# Minibinder substitutions against TsaE

The target is tRNA threonylcarbamoyladenosine biosynthesis protein TsaE.

Target sequence: MVRETYSEQETFELGKEIGEHAKGGEVFTLEGDLGVGKTVFTKGFAYGLGVRDDVVSPTFTIVQEYEDGRLPFYHFDVYRIGAVEEMDEIGYEDYIQGEGVCLIEWANLIEEILPGERTQIVIEKDLEKGFDYRKITISQVEGS

Starting binder sequence: SRAERRRNRIRRQAARYAERGYDGLDEAEREQFKAELRAYWERYENSDDPEIRELAREALAAL

Predicted structure:
Amino acid sequence: MVRETYSEQETFELGKEIGEHAKGGEVFTLEGDLGVGKTVFTKGFAYGLGVRDDVVSPTFTIVQEYEDGRLPFYHFDVYRIGAVEEMDEIGYEDYIQGEGVCLIEWANLIEEILPGERTQIVIEKDLEKGFDYRKITISQVEGS
Amino acid sequence: SRAERRRNRIRRQAARYAERGYDGLDEAEREQFKAELRAYWERYENSDDPEIRELAREALAAL
Repeated sequence: MVRETYSEQETFELGKEIGEHAKGGEVFTLEGDLGVGKTVFTKGFAYGLGVRDDVVSPTFTIVQEYEDGRLPFYHFDVYRIGAVEEMDEIGYEDYIQGEGVCLIEWANLIEEILPGERTQIVIEKDLEKGFDYRKITISQVEGS
Repeated sequence: SRAERRRNRIRRQAARYAERGYDGLDEAEREQFKAELRAYWERYENSDDPEIRELAREALAAL
């Protein structure tokens, strides 16, 4: 599925729509260049899950947990990990195999340990269509 | 159990954050890390699990 947004508000609303339909045990990966709008999308996603806390990317903590929505929400930002082994140290497998919803920013950096079944979300700019334009590609991935 | 899994996760994070420390972070990065740690531990400050609650309150006091 490909969706187009022309403002931060539209990107937020798309995130919200996806979060409203997320099911327990699902894993979402969120990819895009720095500054593309991953945080805006993530805030919408969490809001759609019913999370009321302020959601910020866990740049240094790597994972943040939210339990105030309709399902546990596990938000990862793996940009700063030095090696895939660090994911073992945080108990990554326990989150992935649990009943909550995972959203993983920069997931391409840990592709070798991503679950085979996941929803991939890619956010891209296209300056020919305007500064605020985003192309958001949402794909169901099945394992190799 | 679900409670045991959460307790194990939180012990793991407490140990990991303590080991990480602030080495290699500039002032802005350190402030951001502290803000993330505050957000993390505030969710457990009033936990009904005594071990989790104590860990959270000690971590917050140290920030």

All structures and binding outcomes described here are computed predictions, and none has been measured.

## 1. R6K/R16F

In the binder's first helix, R6 forms a salt bridge with target E67, while R16 hydrogen-bonds to the backbone of target T61 and lies against E89 and I90. The candidate ranks lower, so the starting sequence remains the working design. K6 keeps the bridge, and F16 meets target I62, E89 and I90 but cannot supply the hydrogen bond. Binder R12 also loses target E89 and I90, and binder E29 its bridge to target R80, which may contribute.

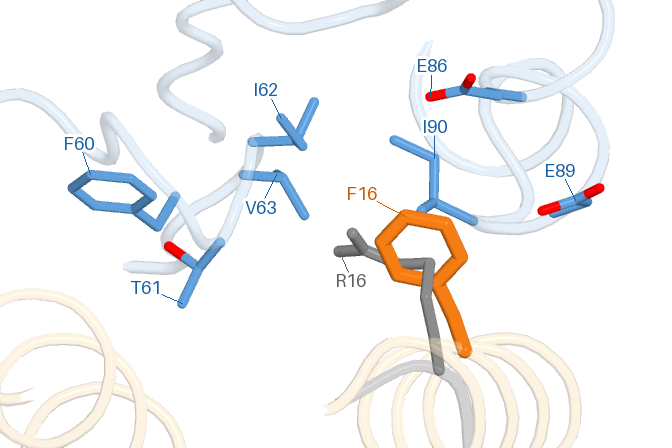
R16F, with the old side chain in gray, the new one in orange and target residues, including T61, I62, E89 and I90, in blue. The close-ups each come from a single predicted structure, whose polar contacts are dashed; only those that persist from model to model count as bonds in the text.

## 2. R9S/E36H

Binder R9 pairs with target E65 and rests against Y95. E36, in the binder's second helix, sits against the target's P58–T61 loop and hydrogen-bonds to the backbone of T59, F60 and T61. Predicted affinity decreases sharply, and the pair is dropped. No reliable bound structure emerges. Histidine probably cannot reproduce the way a carboxylate gathers backbone NH groups, though losing R9 may matter too.

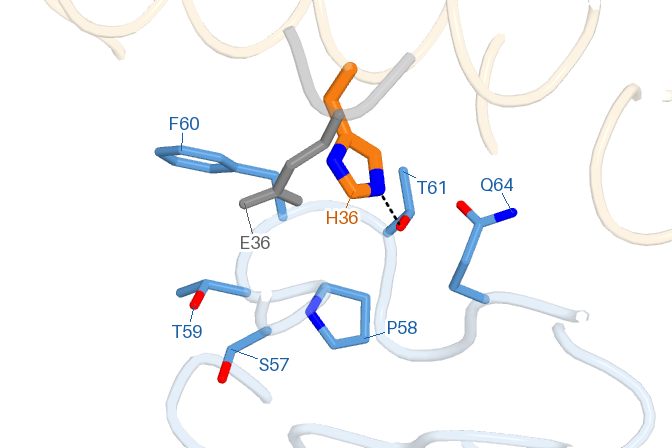
E36H beside target S57–T61 and Q64.

## 3. E29W/E36S/Y44F

Binder E29 touches target F60 and pairs with R80, binder E36 holds the target loop, and binder Y44 hydrogen-bonds to target E65. This candidate is expected to be a much weaker binder and is set aside. Its placement on the target is uncertain. Each substitution removes a group that makes a polar contact, so any could be responsible.

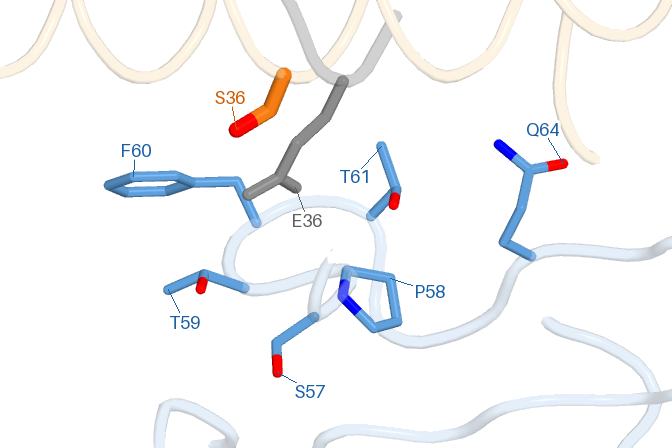
E36S with target T59, F60, T61 and their neighbors.

## 4. R12I/Q32Y

Binder R12 lies across target E89, I90 and G91, and binder Q32 hydrogen-bonds to target T59 while touching F60. Computed binding goes down steeply, leaving the working design unchanged. The complex is too uncertain to read contacts from. Isoleucine may lack arginine's reach and charge near this acidic helix, or tyrosine may fit poorly beside the loop.

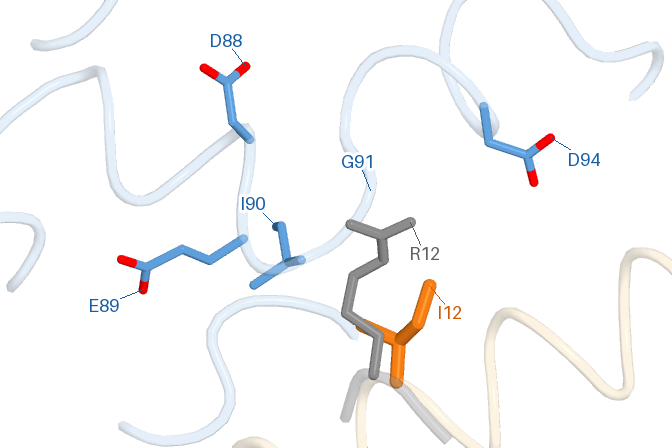
R12I next to target D88–G91 and D94.

## 5. R5T/R6L

Binder R5 has no consistent partner, while its neighbor R6 pairs with target E67. The substitutions are predicted to weaken binding and are not kept. T5 touches target D94, but L6 makes no lasting contact. Removing two positive charges plausibly reduces attraction to this acidic surface.

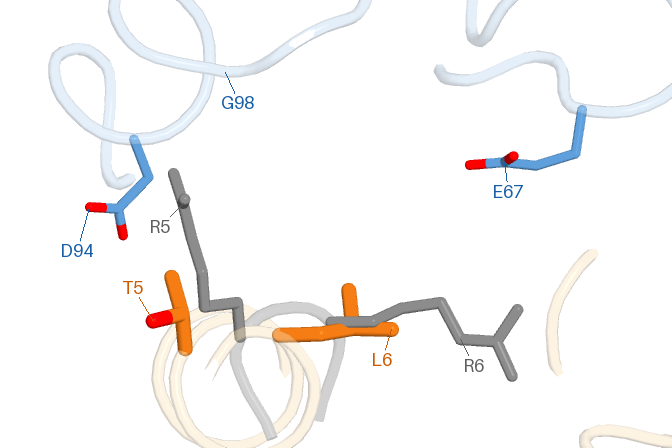
R5T and R6L with target E67, D94 and G98.

## 6. R12S/E29W/E36L

Binder R12 contacts target E89–G91, binder E29 contacts target F60 and R80, and binder E36 bonds to the target loop's backbone. The candidate ranks far lower and is discarded. No dependable binding arrangement is found. Leucine's side chain cannot accept hydrogen bonds and would likely leave the loop's NH groups unsatisfied, although the other substitutions may share the cost.

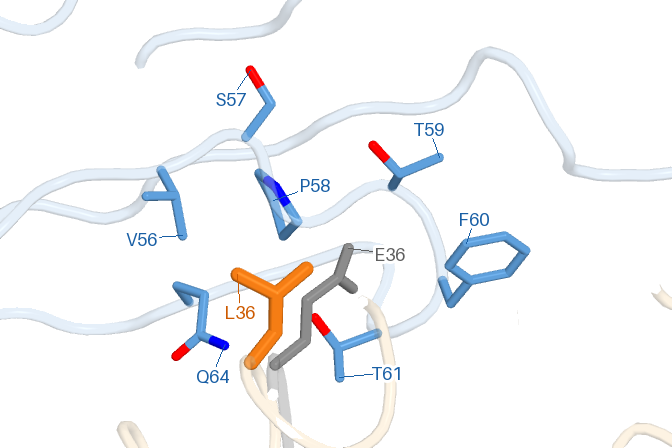
E36L overlaid on the working design's pose, beside target V56–T61 and Q64.

## 7. R12L/E29F

Hydrophobic residues replace binder R12, which covers target E89–G91, and binder E29, which meets target F60 and R80. Predicted affinity decreases greatly, and neither is retained. L12 only grazes its patch, while F29 keeps the F60 contact without the salt bridge. Binder Q32 loses its hydrogen bond to target T59, and binder F33 and E36 lose packing against target T61, suggesting a general loosening.

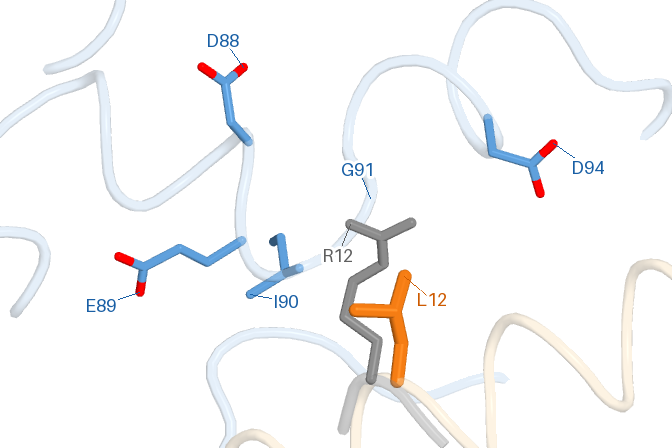
R12L facing target E89, I90 and G91.

## 8. R9K/E36T

Binder R9 contacts target E65 and Y95, and binder E36 engages the T59–T61 backbone. The result is expected to be a far weaker binder, so the working design stands. The bound position cannot be assigned with confidence. Lysine preserves a charge whereas threonine loses both charge and reach, making E36T the likelier cause, though it is not isolated.

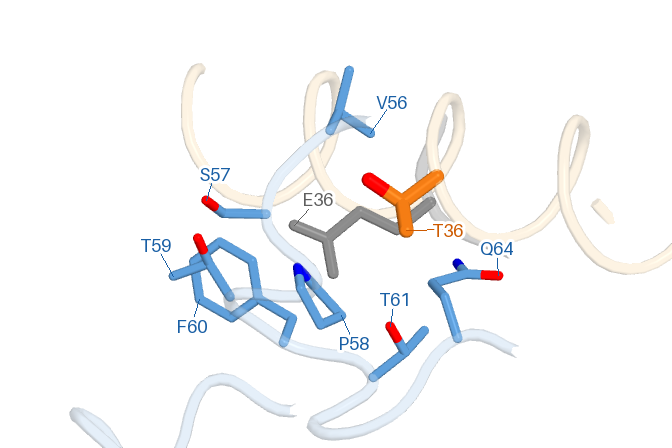
E36T superimposed on the working design's pose, with target V56–T61 and Q64.

## 9. E29Y/F33P/E36D

Binder E29, F33 and E36 all touch target F60, and the latter two also touch T61. Computed binding goes down by a large margin, and the candidate is dropped. There is no trustworthy complex to inspect. Proline probably distorts the second helix as well as removing an aromatic contact, and tyrosine cannot replace the salt bridge to target R80.

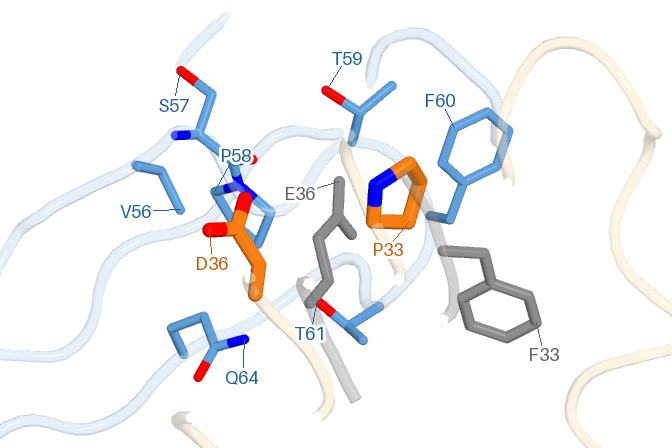
E36D and F33P laid onto the working design's pose, near target V56–T61 and Q64.

## 10. R12N/F33M/E36Q

Binder R12 rests on target E89–G91, while binder F33 and E36 both meet target F60 and T61. Together the substitutions are predicted to weaken binding greatly, and none is kept. Q36 still hydrogen-bonds to the loop backbone, but M33 loses T61 and N12 merely brushes E89. Binder Q13, R16 and Q32 also lose hydrogen bonds. A neutral amide may hold the loop less well than a carboxylate, but the losses extend across both helices.

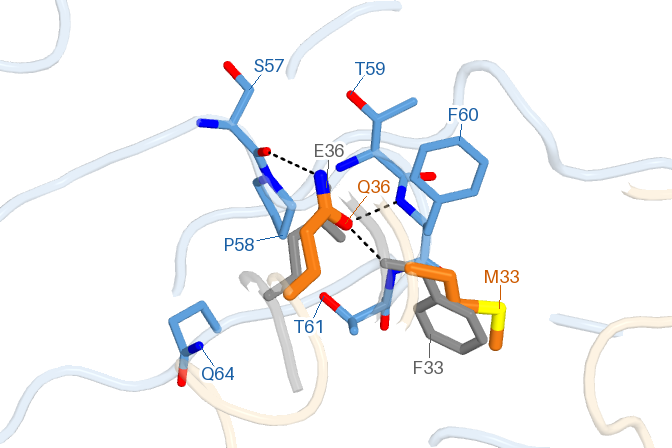
E36Q and F33M against target S57–T61 and Q64.

## 11. R16H/E36D

Binder R16 contacts target T61, E89 and I90, and binder E36 spans the target's P58–T61 loop. The candidate ranks about level with the working design and does not replace it. D36 keeps backbone hydrogen bonds to target T59 and F60 but not T61, while H16 hydrogen-bonds to target E86 and E89. A shorter carboxylate seems tolerable here, perhaps with compensation from H16. This suggests that E36D alone does not explain candidate 9.

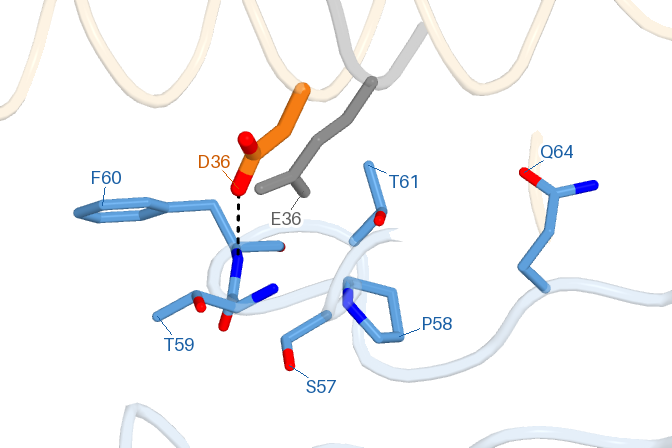
E36D alongside target T59, F60 and T61.

## 12. R12E/Q13F/E29V

Binder R12 lies over target E89–G91, binder Q13 hydrogen-bonds to the backbone of target I90, and binder E29 meets target F60 and R80. A large decrease in predicted affinity rules the candidate out. Its docking is unresolved. E12 may be repelled by target D88, E89 and D94, and neither F13 nor V29 can make its predecessor's polar contact.

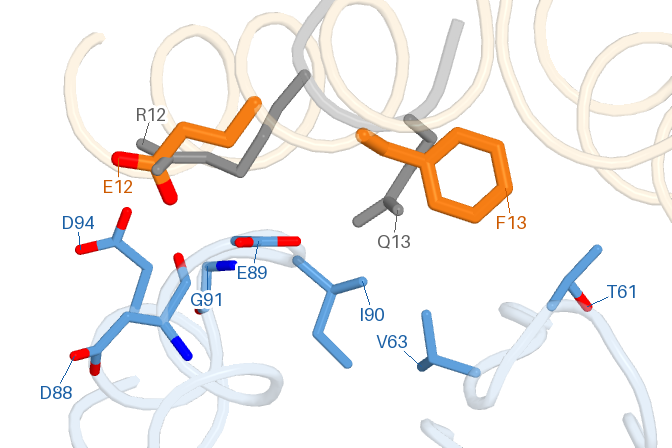
R12E and Q13F among target T61, V63, D88–G91 and D94.

## 13. L37Q/A59G

Binder L37 touches target T61, while A59, in the binder's third helix, has no regular contact with the target. The candidate ranks higher and becomes the working design. Q37 only skims T61, and G59 still has no partner. Elsewhere, binder Y44 gains a hydrogen bond to target E67, binder R6 and R43 settle against target E67 and D53 respectively, and binder Q32 loses its bond to target T59. A small shift in seating may help, but the substituted residues' own contacts do not explain the gain.

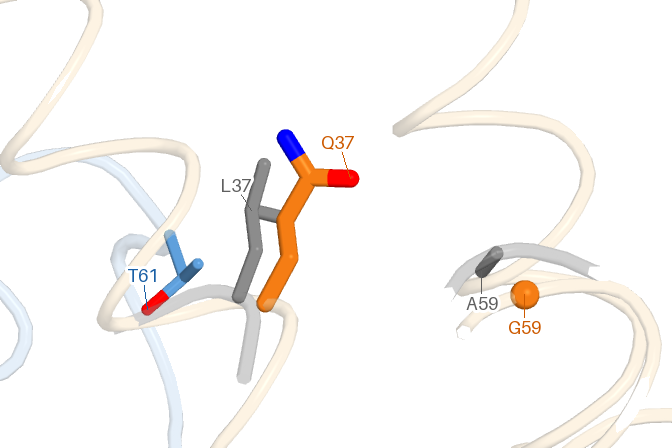
L37Q and A59G, shown with target T61.

## 14. R12N/Q32W

In the new working design, binder R12 covers target E89–G91 and pairs with D94, and binder Q32 touches target F60. Computed binding goes down sharply, so both substitutions are left behind. No convincing complex is predicted. Asparagine cannot form the salt bridge, and tryptophan may crowd the loop.

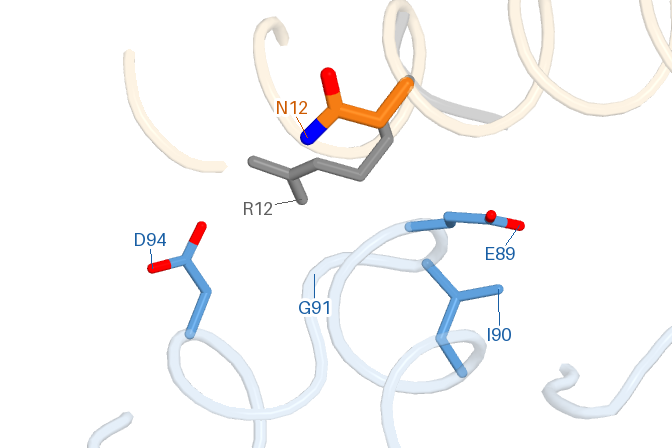
R12N near target E89, I90, G91 and D94.

## 15. R16K/R20K

Binder R16 hydrogen-bonds to the backbone of target T61 and touches I90, whereas binder R20 has no stable partner. The double lysine candidate is expected to be a weaker binder and is not adopted. K20 gains a salt bridge with target E89, but K16 retains only the I90 contact. Since net charge is unchanged, side-chain shape or hydrogen bonding probably accounts for the difference.

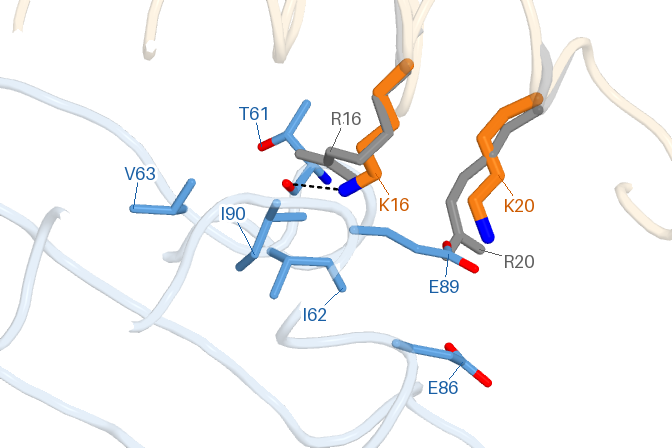
R16K and R20K with target T61, E86, E89 and I90.

## 16. R6K/R16F/E19R

Binder R6 pairs with target E67, binder R16 contacts target T61 and I90, and binder E19 makes no persistent contact. Predicted affinity increases, and all three substitutions enter the working design. K6 keeps its bridge, F16 nestles against target T61, I62, E89 and I90, and R19 forms salt bridges with target E86 and E89. Binder R12 trades its bridge to target D94 for a hydrogen bond to the D88 backbone.

R6K/R16F ranks lower in candidate 1, so reversing the charge at position 19, beside the target's acidic helix, is the likely difference. The comparison is imperfect, because L37Q/A59G is now present too.

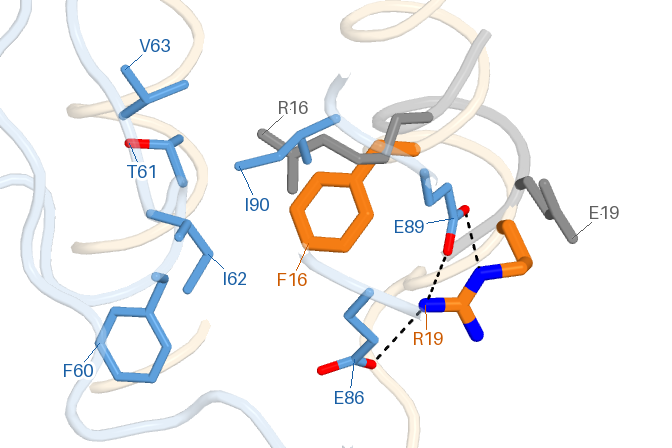
R16F and E19R beside target T61, I62, E86, E89 and I90.

## 17. D23E/Y44K

D23, in a binder loop, has no regular target partner, and binder Y44 hydrogen-bonds to target E65 and E67. The pair is predicted to strengthen binding and is carried forward. K44 forms a salt bridge with target E65, while E23 stays unengaged. Binder R20 gains a bridge to target E86 and a hydrogen bond to the R80 backbone, and binder R43 bonds to the backbone of target D54. The new charge pair at K44 is a plausible contributor, though neither substitution is tested alone.

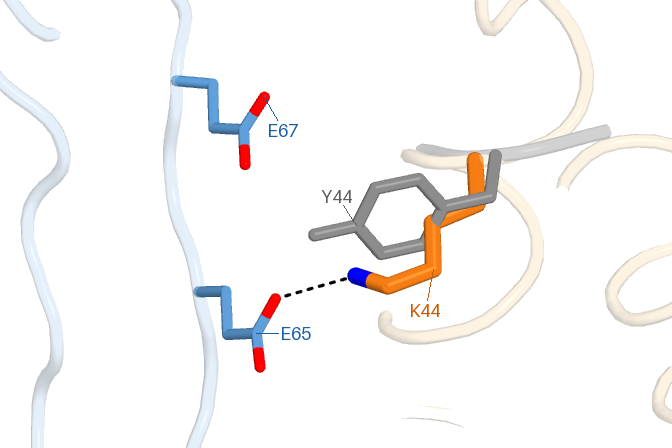
Y44K with target E65 and E67.

## The final design

The best design overall is candidate 17, which carries R6K/R16F/E19R/D23E/L37Q/Y44K/A59G and ranks far higher than the starting binder.

Final binder sequence: SRAERKRNRIRRQAAFYARRGYEGLDEAEREQFKAEQRAYWERKENSDDPEIRELAREGLAAL

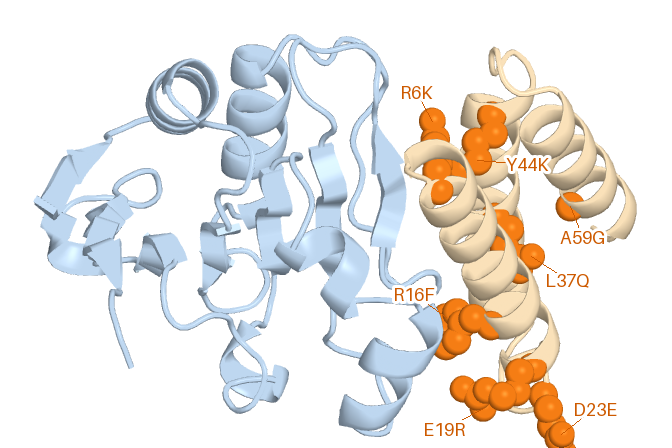
The whole final complex, with the target in pale blue, the binder in pale orange and side chains that differ from the start as orange spheres.

## What TsaE wants from a binder

At the target's P58–T61 loop, the predictions favor a carboxylate at binder position 36 to accept backbone hydrogen bonds. Glutamate engages the loop most fully, and aspartate is tolerated alongside R16H. Around it, binder L25, E29, Q32 and F33 enclose target F60, with E29 also pairing with target R80.

Along the target's E86–I90 helix, they favor arginine at binder positions 12, 19 and 20, with Q13 bonding to the target backbone. Phenylalanine at position 16 fits against target I62 and I90, but appears in a higher-ranking design only together with R19. Positive charge also suits the other acidic sites: binder K6 meets target E67, binder R9 and K44 meet target E65, and binder R43 meets target D53.

The predictions argue against removing the acid at binder position 36, replacing binder R12 or E29, putting large aromatics at position 32 or proline at 33, and stripping positive charge from positions 5 and 6. Each of these changes comes with other substitutions, so their individual costs are inferred.